# Side-chain requirements at a nanobody interface with TsaE

The target is the tRNA threonylcarbamoyladenosine biosynthesis protein TsaE from the Parcubacteria group: MVIDSSGTLDTSRTAHDLAKTIIEKPLKNRAVVVALEGELGAGKTTFVQAFAKTLGVQETLTSPTFVILKHYTLHATRYANLVHIDAYRLKDHIELEKLGIKNLVANPCNIILIEWADRVREILPEDTIYIQMDHIDEKTRKISINQL

The starting binder is a nanobody (VHH) of 125 residues: EVQLVESGGGLVQAGGSLRLFCAASGFTLRGYSVAWLRQAPGKRREWVAYITPFGTPLYADSVRDRFTISRDNAKNTVSLQMNSLKPEDTAIYFCAANNFIVVGPGIYEGLFDHWGQGTQVTVSS

Here is the predicted structure of the unmutated complex.
Amino acid sequence: MVIDSSGTLDTSRTAHDLAKTIIEKPLKNRAVVVALEGELGAGKTTFVQAFAKTLGVQETLTSPTFVILKHYTLHATRYANLVHIDAYRLKDHIELEKLGIKNLVANPCNIILIEWADRVREILPEDTIYIQMDHIDEKTRKISINQL
Amino acid sequence: EVQLVESGGGLVQAGGSLRLFCAASGFTLRGYSVAWLRQAPGKRREWVAYITPFGTPLYADSVRDRFTISRDNAKNTVSLQMNSLKPEDTAIYFCAANNFIVVGPGIYEGLFDHWGQGTQVTVSS
């Protein structure tokens, strides 16, 4: 129903707004880390796809659950890379350290997007943008963003 | 003490304009979504406008194109510019806030944790 969609935001618009906010700020001394948390079915895939599209990624992003990490080259922003990580299958942060997450975070031209980030929270930088996506009721969800 | 305080209400003739303000004290509105809701005599409280932490506005159909919600994080306020006012807009206007963005078919009063006391808007014909 058109009236229903005009009365609230969808997940894609929120992802777009965040991506725009990130690319409009000056580069930092290290990567921007965006960590998605929350339960299955709360809209994380929709968020990821809209976020990446706003950054100019032409491919449809799919969660890299089995390969854990994918790189995407960015052309239209000051950032050079989107690094998409899916921590769903990880027990803890050790496997991500073996994949070189510290070097990725050290690169200020990276935007790093981590799904299921609660599995690896302890190794993420203090300035990580945490996004919590949960259900409120059958049709209503909430997106909480801690920008600290 | 955490408070929201509305101001700017009053009596205005139909076709006129008013600007409402919602000021937060004891906490910062940065990171909060804010709504304006209104309650006419004998009616249920209904949302009229909503603004995300990013500044993205949403409006109920009854006020679309007449009302404009905006935020000023430096002043810790949200405002509602109300133009082309009608007698049907007569209500107590409340500002309300929560620390998340609502996704779904509707905005309703149960979604908000912080509430102001309300400011009366009366539109005479």

The site combines the target's N-terminal loop (T8 to D10), the following helix (R13, D17, L18), and two strands spanning I136 to I145, with a turn at K139. The binder's CDR2 covers the loop and helix through T52, F54, T56 and L58. Its CDR3 follows the strands, with binder I101 and V103 hydrogen bonding, backbone to backbone, to target I143 and R141. Numbering is sequential along each chain and follows no antibody scheme.

All structures and binding outcomes here are computed predictions, not measurements. Each mutant is made from, and compared with, the best design so far, called the incumbent.

## The CDR2 and CDR3 contact patches

The first mutant carries F54W and P105D, and the predicted effect is strongly negative. In the incumbent, F54 lies against target D17, L18 and I145, while P105 rests on target K139. The mutant cannot be placed reliably. The larger indole may crowd the helix, or aspartate may loosen a bend held by proline.

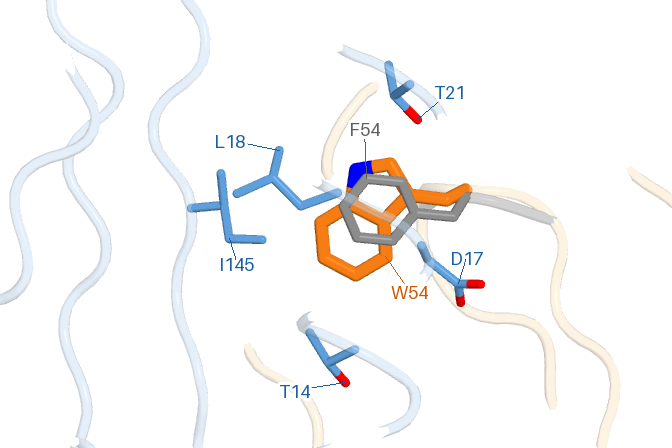
F54W, laid onto the earlier design's pose near target D17, L18 and I145, with the old side chain in gray, the new one in orange and target residues in blue. Each close-up shows one of several predicted models, with close polar atoms joined by dashes; only those that persist from model to model count as bonds in the text.

Pairing T56A with V103L has a negative predicted effect. Alanine lacks the hydroxyl of T56 and loses its hydrogen bond to target D17. L103 keeps the valine's contacts and adds target T11, but elsewhere binder F100 leaves target I136, and binder G104 and Y108 lose their hydrogen bonds to target T8 and D137. The longer side chain may shift CDR3, although its cost cannot be separated from that of T56A.

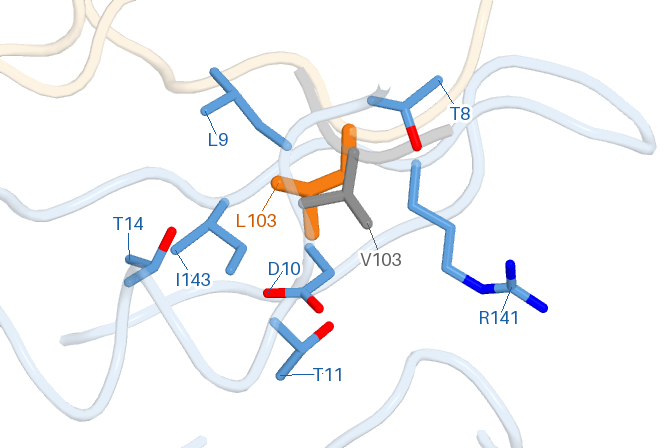
V103L among target L9, D10, T11, R141 and I143.

For Y108Q with L111T, the prediction is negative. Y108 hydrogen bonds to target D137, whereas the shorter glutamine finds no lasting partner. T111 still meets target I136, though with less nonpolar surface than leucine offers. Binder V102 replaces F100 against that isoleucine, and the G104 bond to target T8 disappears, suggesting that the loop settles differently.

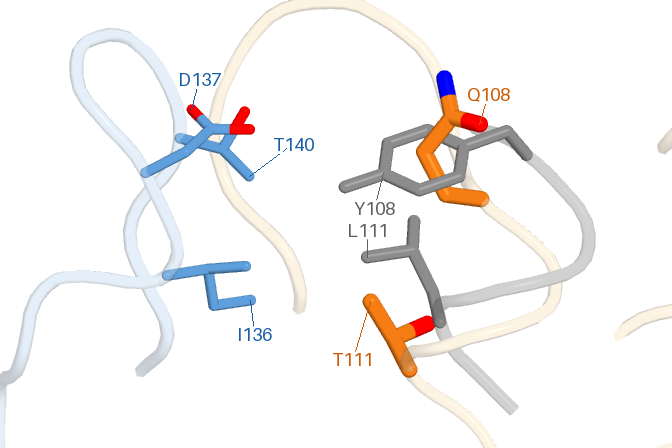
Y108Q and L111T beside target I136, D137 and T140.

L58I and G104F together have a large negative predicted effect. The incumbent's L58 covers target T8 and L9, and its G104 backbone bonds to that same threonine. No dependable arrangement emerges for the mutant. A phenyl ring plausibly has no room where glycine brings the main chain so close, though the altered branching at 58 may contribute.

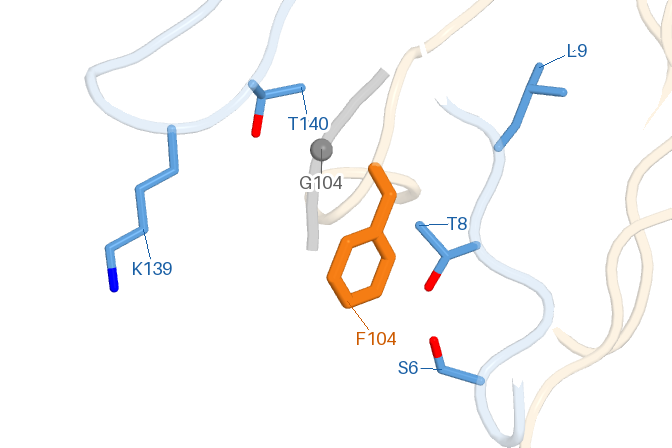
G104F near target T8, L9, K139 and T140.

When G104F is combined with F54R, the predicted effect is again strongly negative, and the binding geometry is unresolved. Arginine might in principle pair with target D17, but it also brings charge to the hydrophobic L18 and I145. The recurrence of G104F casts suspicion on that edit without isolating it.

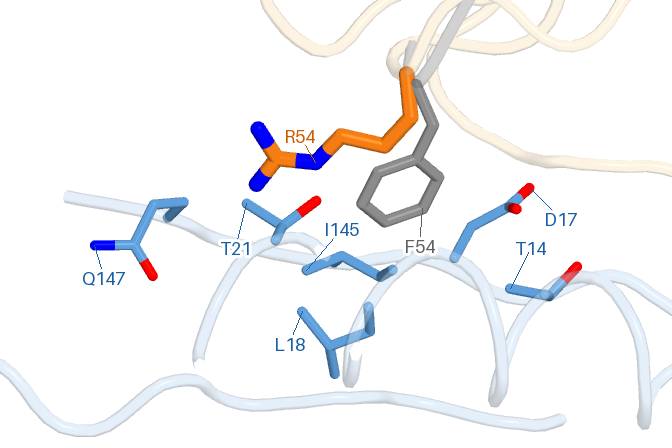
F54R, laid onto the earlier design's pose, with target D17, L18, T21 and I145.

## CDR3 along the strands, and the CDR2 prolines

The next mutant combines P105E and Y108R, with a positive predicted effect. R108 forms a salt bridge with target D137, replacing tyrosine's hydrogen bond with a pairing of opposite charges. E105 contacts target T8 and K139 and makes backbone hydrogen bonds to K139 and T140, while binder G104 loses its bond to target T8. Either new set of interactions could account for the gain. Both edits pass into the new incumbent.

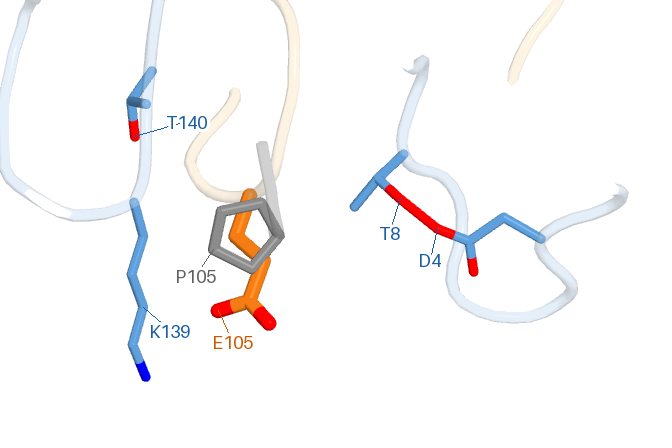
P105E beside target T8, K139 and T140.

Adding N99M while restoring proline through E105P also gives a positive prediction. P105 stays against target T8 and K139 but gives up the glutamate's backbone bonds, and residue 99 only grazes target S144 before and after. These contacts do not explain the improvement. Proline may preorganize the loop, or methionine may support it from within. The incumbent now differs from the start by N99M and Y108R.

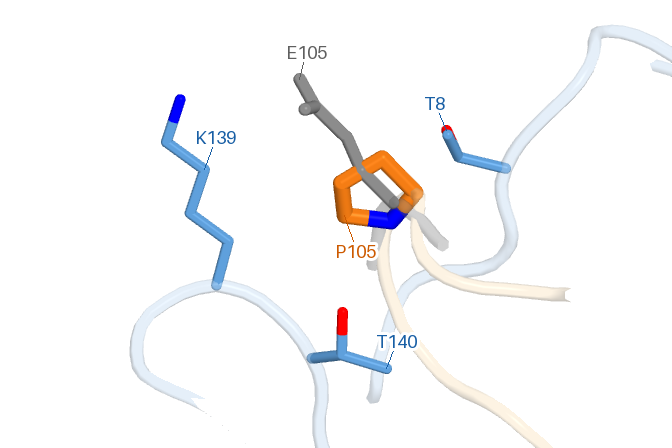
E105P with target T8, K139 and T140.

The predicted effect of P53V with V103Q is negative. Residue 53 contacts target L148 in either form. Q103 retains the backbone pairing with target R141 and gains hydrogen bonds to T14 and the T11 backbone, but loses valine's contact with D10. New hydrogen bonds need not be a net gain: beside target I143, they may fail to repay the cost of stripping water from an amide. Removing a CDR2 proline could matter too.

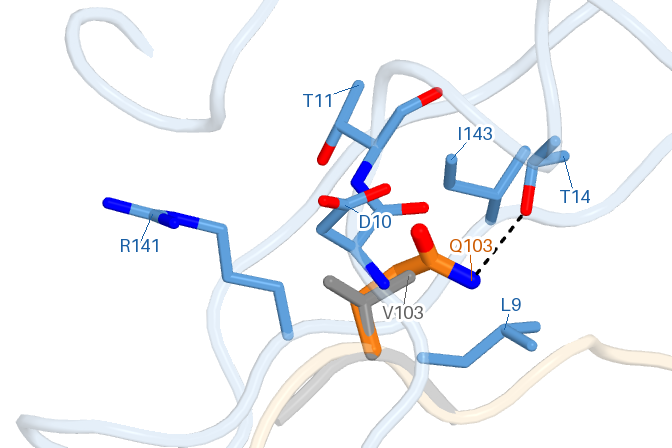
V103Q among target D10, T11, T14, R141 and I143.

V102E and R108Y yield a strongly negative prediction. V102 has only marginal contacts, while E102 reaches target I136 and T140. Y108 lies against both of these and hydrogen bonds to target D137, but the salt bridge is gone. Charge offers a likely explanation despite the added contact, since the edits remove a cation and introduce an anion near an acidic target residue.

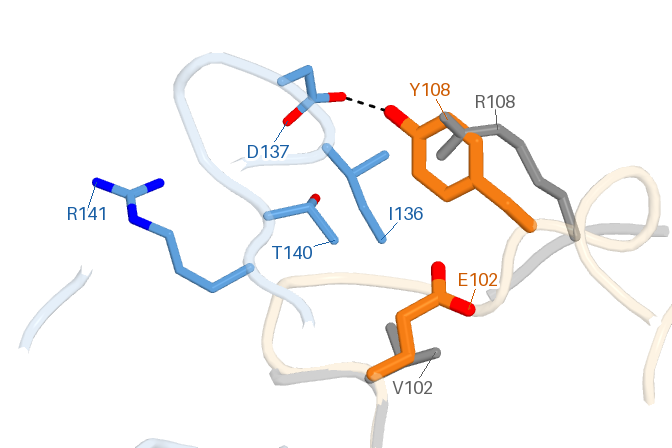
R108Y and V102E near target I136, D137, T140 and R141.

With P57N and L111F, the predicted effect is negative and large. Neither residue at 57 touches the target consistently, and F111 sits against target I136 just as leucine does, so the contacts leave the result unexplained. A more flexible CDR2 or an awkward fit of the ring is possible.

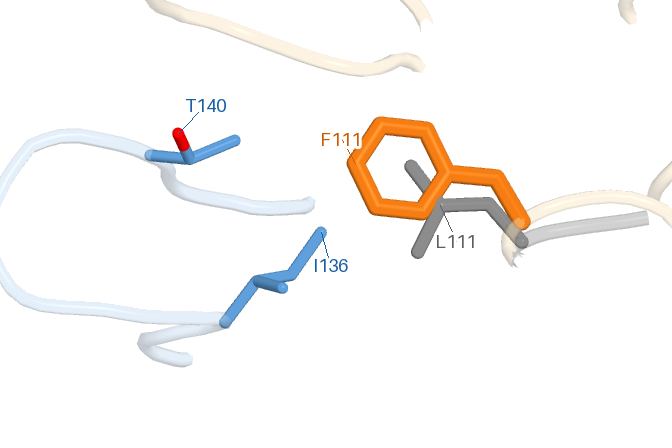
L111F beside target I136 and T140.

The mutant bearing R108I and L111V is strongly negative in its predicted effect. I108 touches target T140 but cannot replace the salt bridge to D137, and the shortened V111 scarcely reaches target I136. This stretch of CDR3 thus appears to lose both its electrostatic and its hydrophobic hold on the strand.

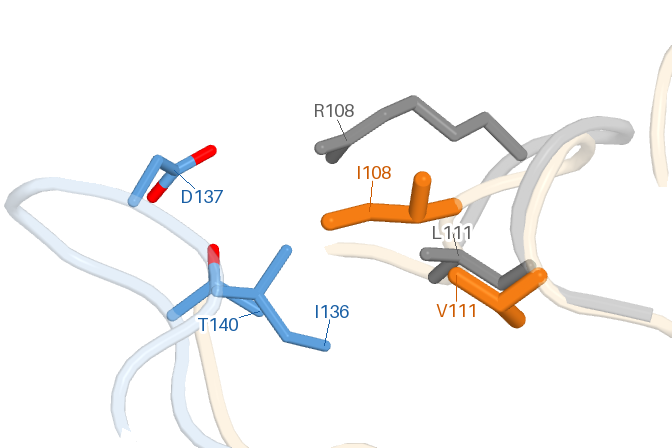
R108I and L111V opposite target I136, D137 and T140.

## The N-terminal loop, the helix and the C-terminus

T52I with L58A is essentially neutral in the prediction, and the incumbent is retained. I52 settles against target L9, which threonine only brushes, while A58 keeps target T8 and L9 but no longer reaches G7. Binder T56 trades its hydrogen bond to target R13 for contact with L9, and binder V103 gains target T11 while losing its packing against R141. Added bulk at 52 may offset the bulk removed at 58.

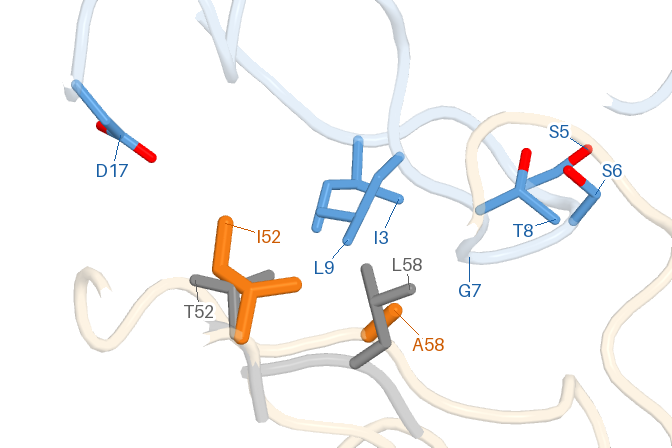
L58A and T52I around target G7, T8 and L9.

A negative predicted effect follows from P53M and P105T. Methionine preserves the contact with target L148. T105 stays beside target T8 and exchanges packing against K139 for a backbone hydrogen bond with it. Both edits remove a proline, so lost rigidity is a reasonable inference, though either loop could be responsible.

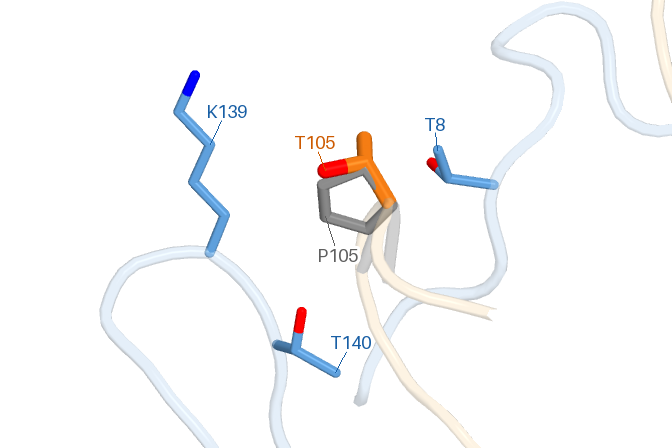
P105T next to target T8, K139 and T140.

For F54T and L58V, the predicted effect is negative. The incumbent's F54 spans target D17, L18, I145 and L148, whereas threonine makes only glancing contact with D17, T21 and L148. V58 keeps the leucine's partners, and binder T56 loses its bond to target R13. The uncovered hydrophobic patch seems the likeliest cause.

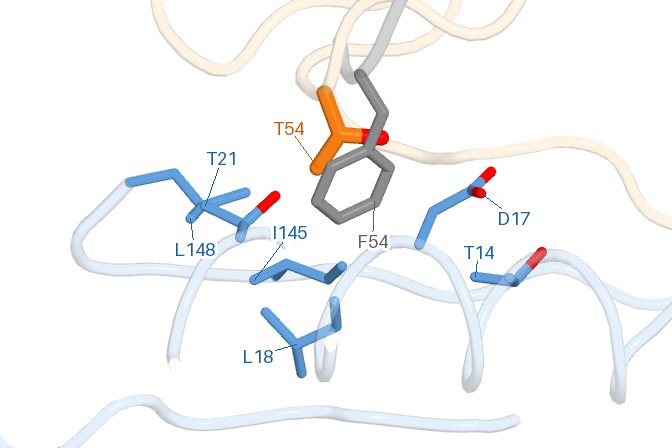
F54T facing target D17, L18, T21, I145 and L148.

## The backbone pairings and their neighbours

Introducing I101W and R108H has a strongly negative predicted effect. In the incumbent, I101 pairs its backbone with target I143 and R108 bridges to target D137; the mutant has no trustworthy docked structure. Tryptophan may be too bulky to let the backbones meet, and histidine, shorter and mostly uncharged, is probably a poor substitute for arginine.

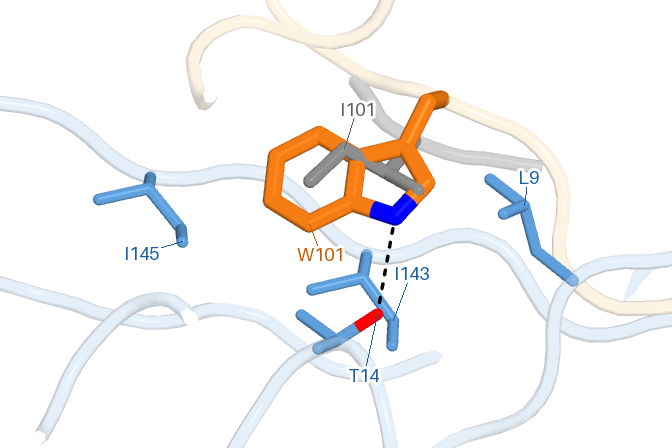
I101W near target L9, T14, I143 and I145.

The prediction for G104R with L111W is strongly negative. The incumbent's G104 makes a main-chain hydrogen bond with target L9, and its L111 leans on target I136. Both edits add considerable bulk and may obstruct these close approaches, but the mutant's placement is too uncertain to show how.

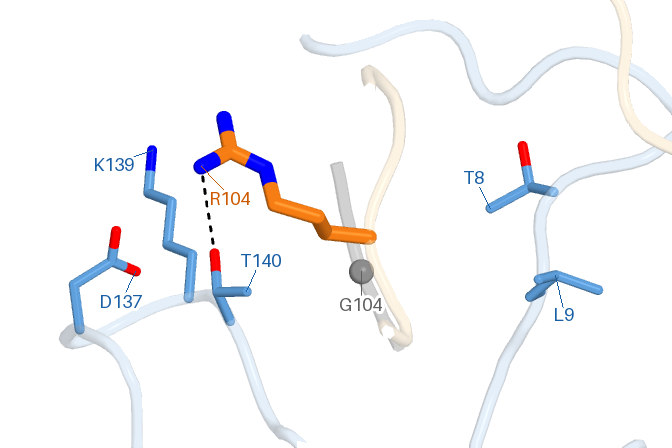
G104R among target T8, L9, D137, K139 and T140.

G104V and P105E likewise give a large negative predicted effect. Neither the bond from 104 to target L9 nor the contacts from 105 to target T8 and K139 can be confirmed, as no reliable complex emerges. An earlier incumbent accommodates E105, which points toward G104V as the main problem. Even valine may be too large here, or unable to adopt glycine's backbone angles.

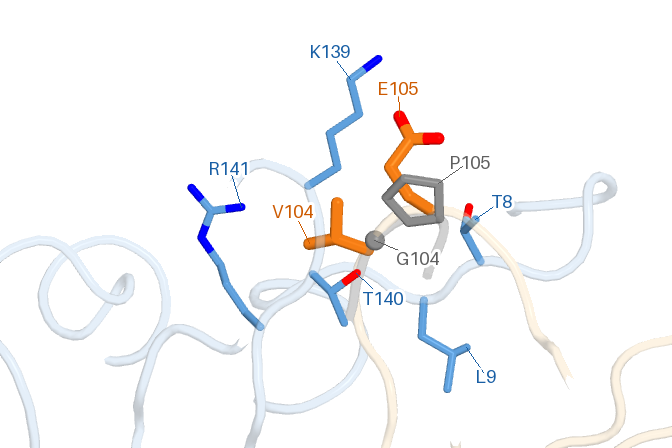
G104V and P105E beside target T8, L9, K139 and T140.

Installing tyrosines through T56Y and L58Y has a negative predicted effect. T56 hydrogen bonds to target R13 and D17, while Y56 merely lies against R13. Y58 keeps target T8 but loses G7 and L9. Tyrosine retains a hydroxyl at 56 but probably holds it too far out, and the ring at 58 seems to follow the loop less closely than leucine.

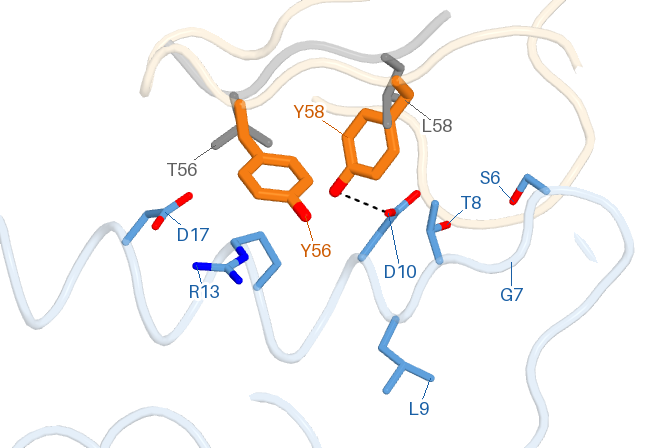
L58Y and T56Y with target G7, T8, L9, R13 and D17.

## The interface as a whole

The best design overall carries N99M and Y108R: EVQLVESGGGLVQAGGSLRLFCAASGFTLRGYSVAWLRQAPGKRREWVAYITPFGTPLYADSVRDRFTISRDNAKNTVSLQMNSLKPEDTAIYFCAANMFIVVGPGIREGLFDHWGQGTQVTVSS

Its predicted binding is far better than that of the starting nanobody, although the modelled interface is only moderately confident.

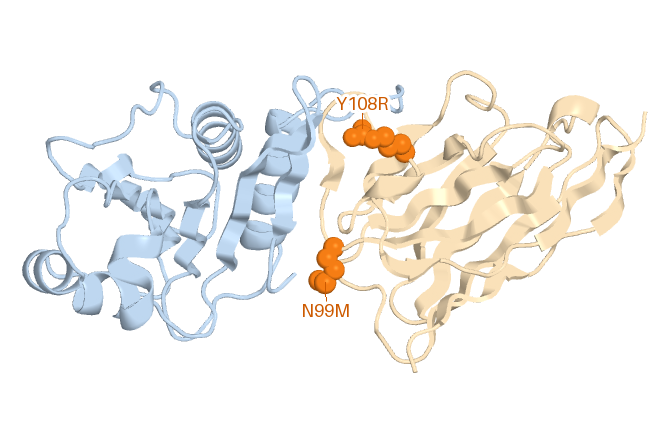
The final complex, with the target in pale blue, the binder in pale orange and the side chains from N99M and Y108R as orange spheres.

Because every mutant carries two edits, preferences at single positions remain inferences. Along the target's strands, the predictions favor a CDR3 that pairs its backbone with target I143 and R141 through the aliphatic I101 and V103. They favor glycine at 104 against target L9, proline at 105 beside target K139, arginine at 108 opposite target D137, and leucine at 111 on target I136. M99 accompanies an improvement but has no evident contact role.

In CDR2, they favor phenylalanine at 54 over target L18, I145 and L148, a short hydrogen-bonding threonine at 56 for target R13 and D17, and aliphatic cover for target T8 and L9, with some freedom to redistribute bulk between 52 and 58. They weigh against replacing G104, placing aromatic rings at 101 or 111, making CDR3 more acidic near target D137, and removing the prolines at 53, 57 or 105 without compensation.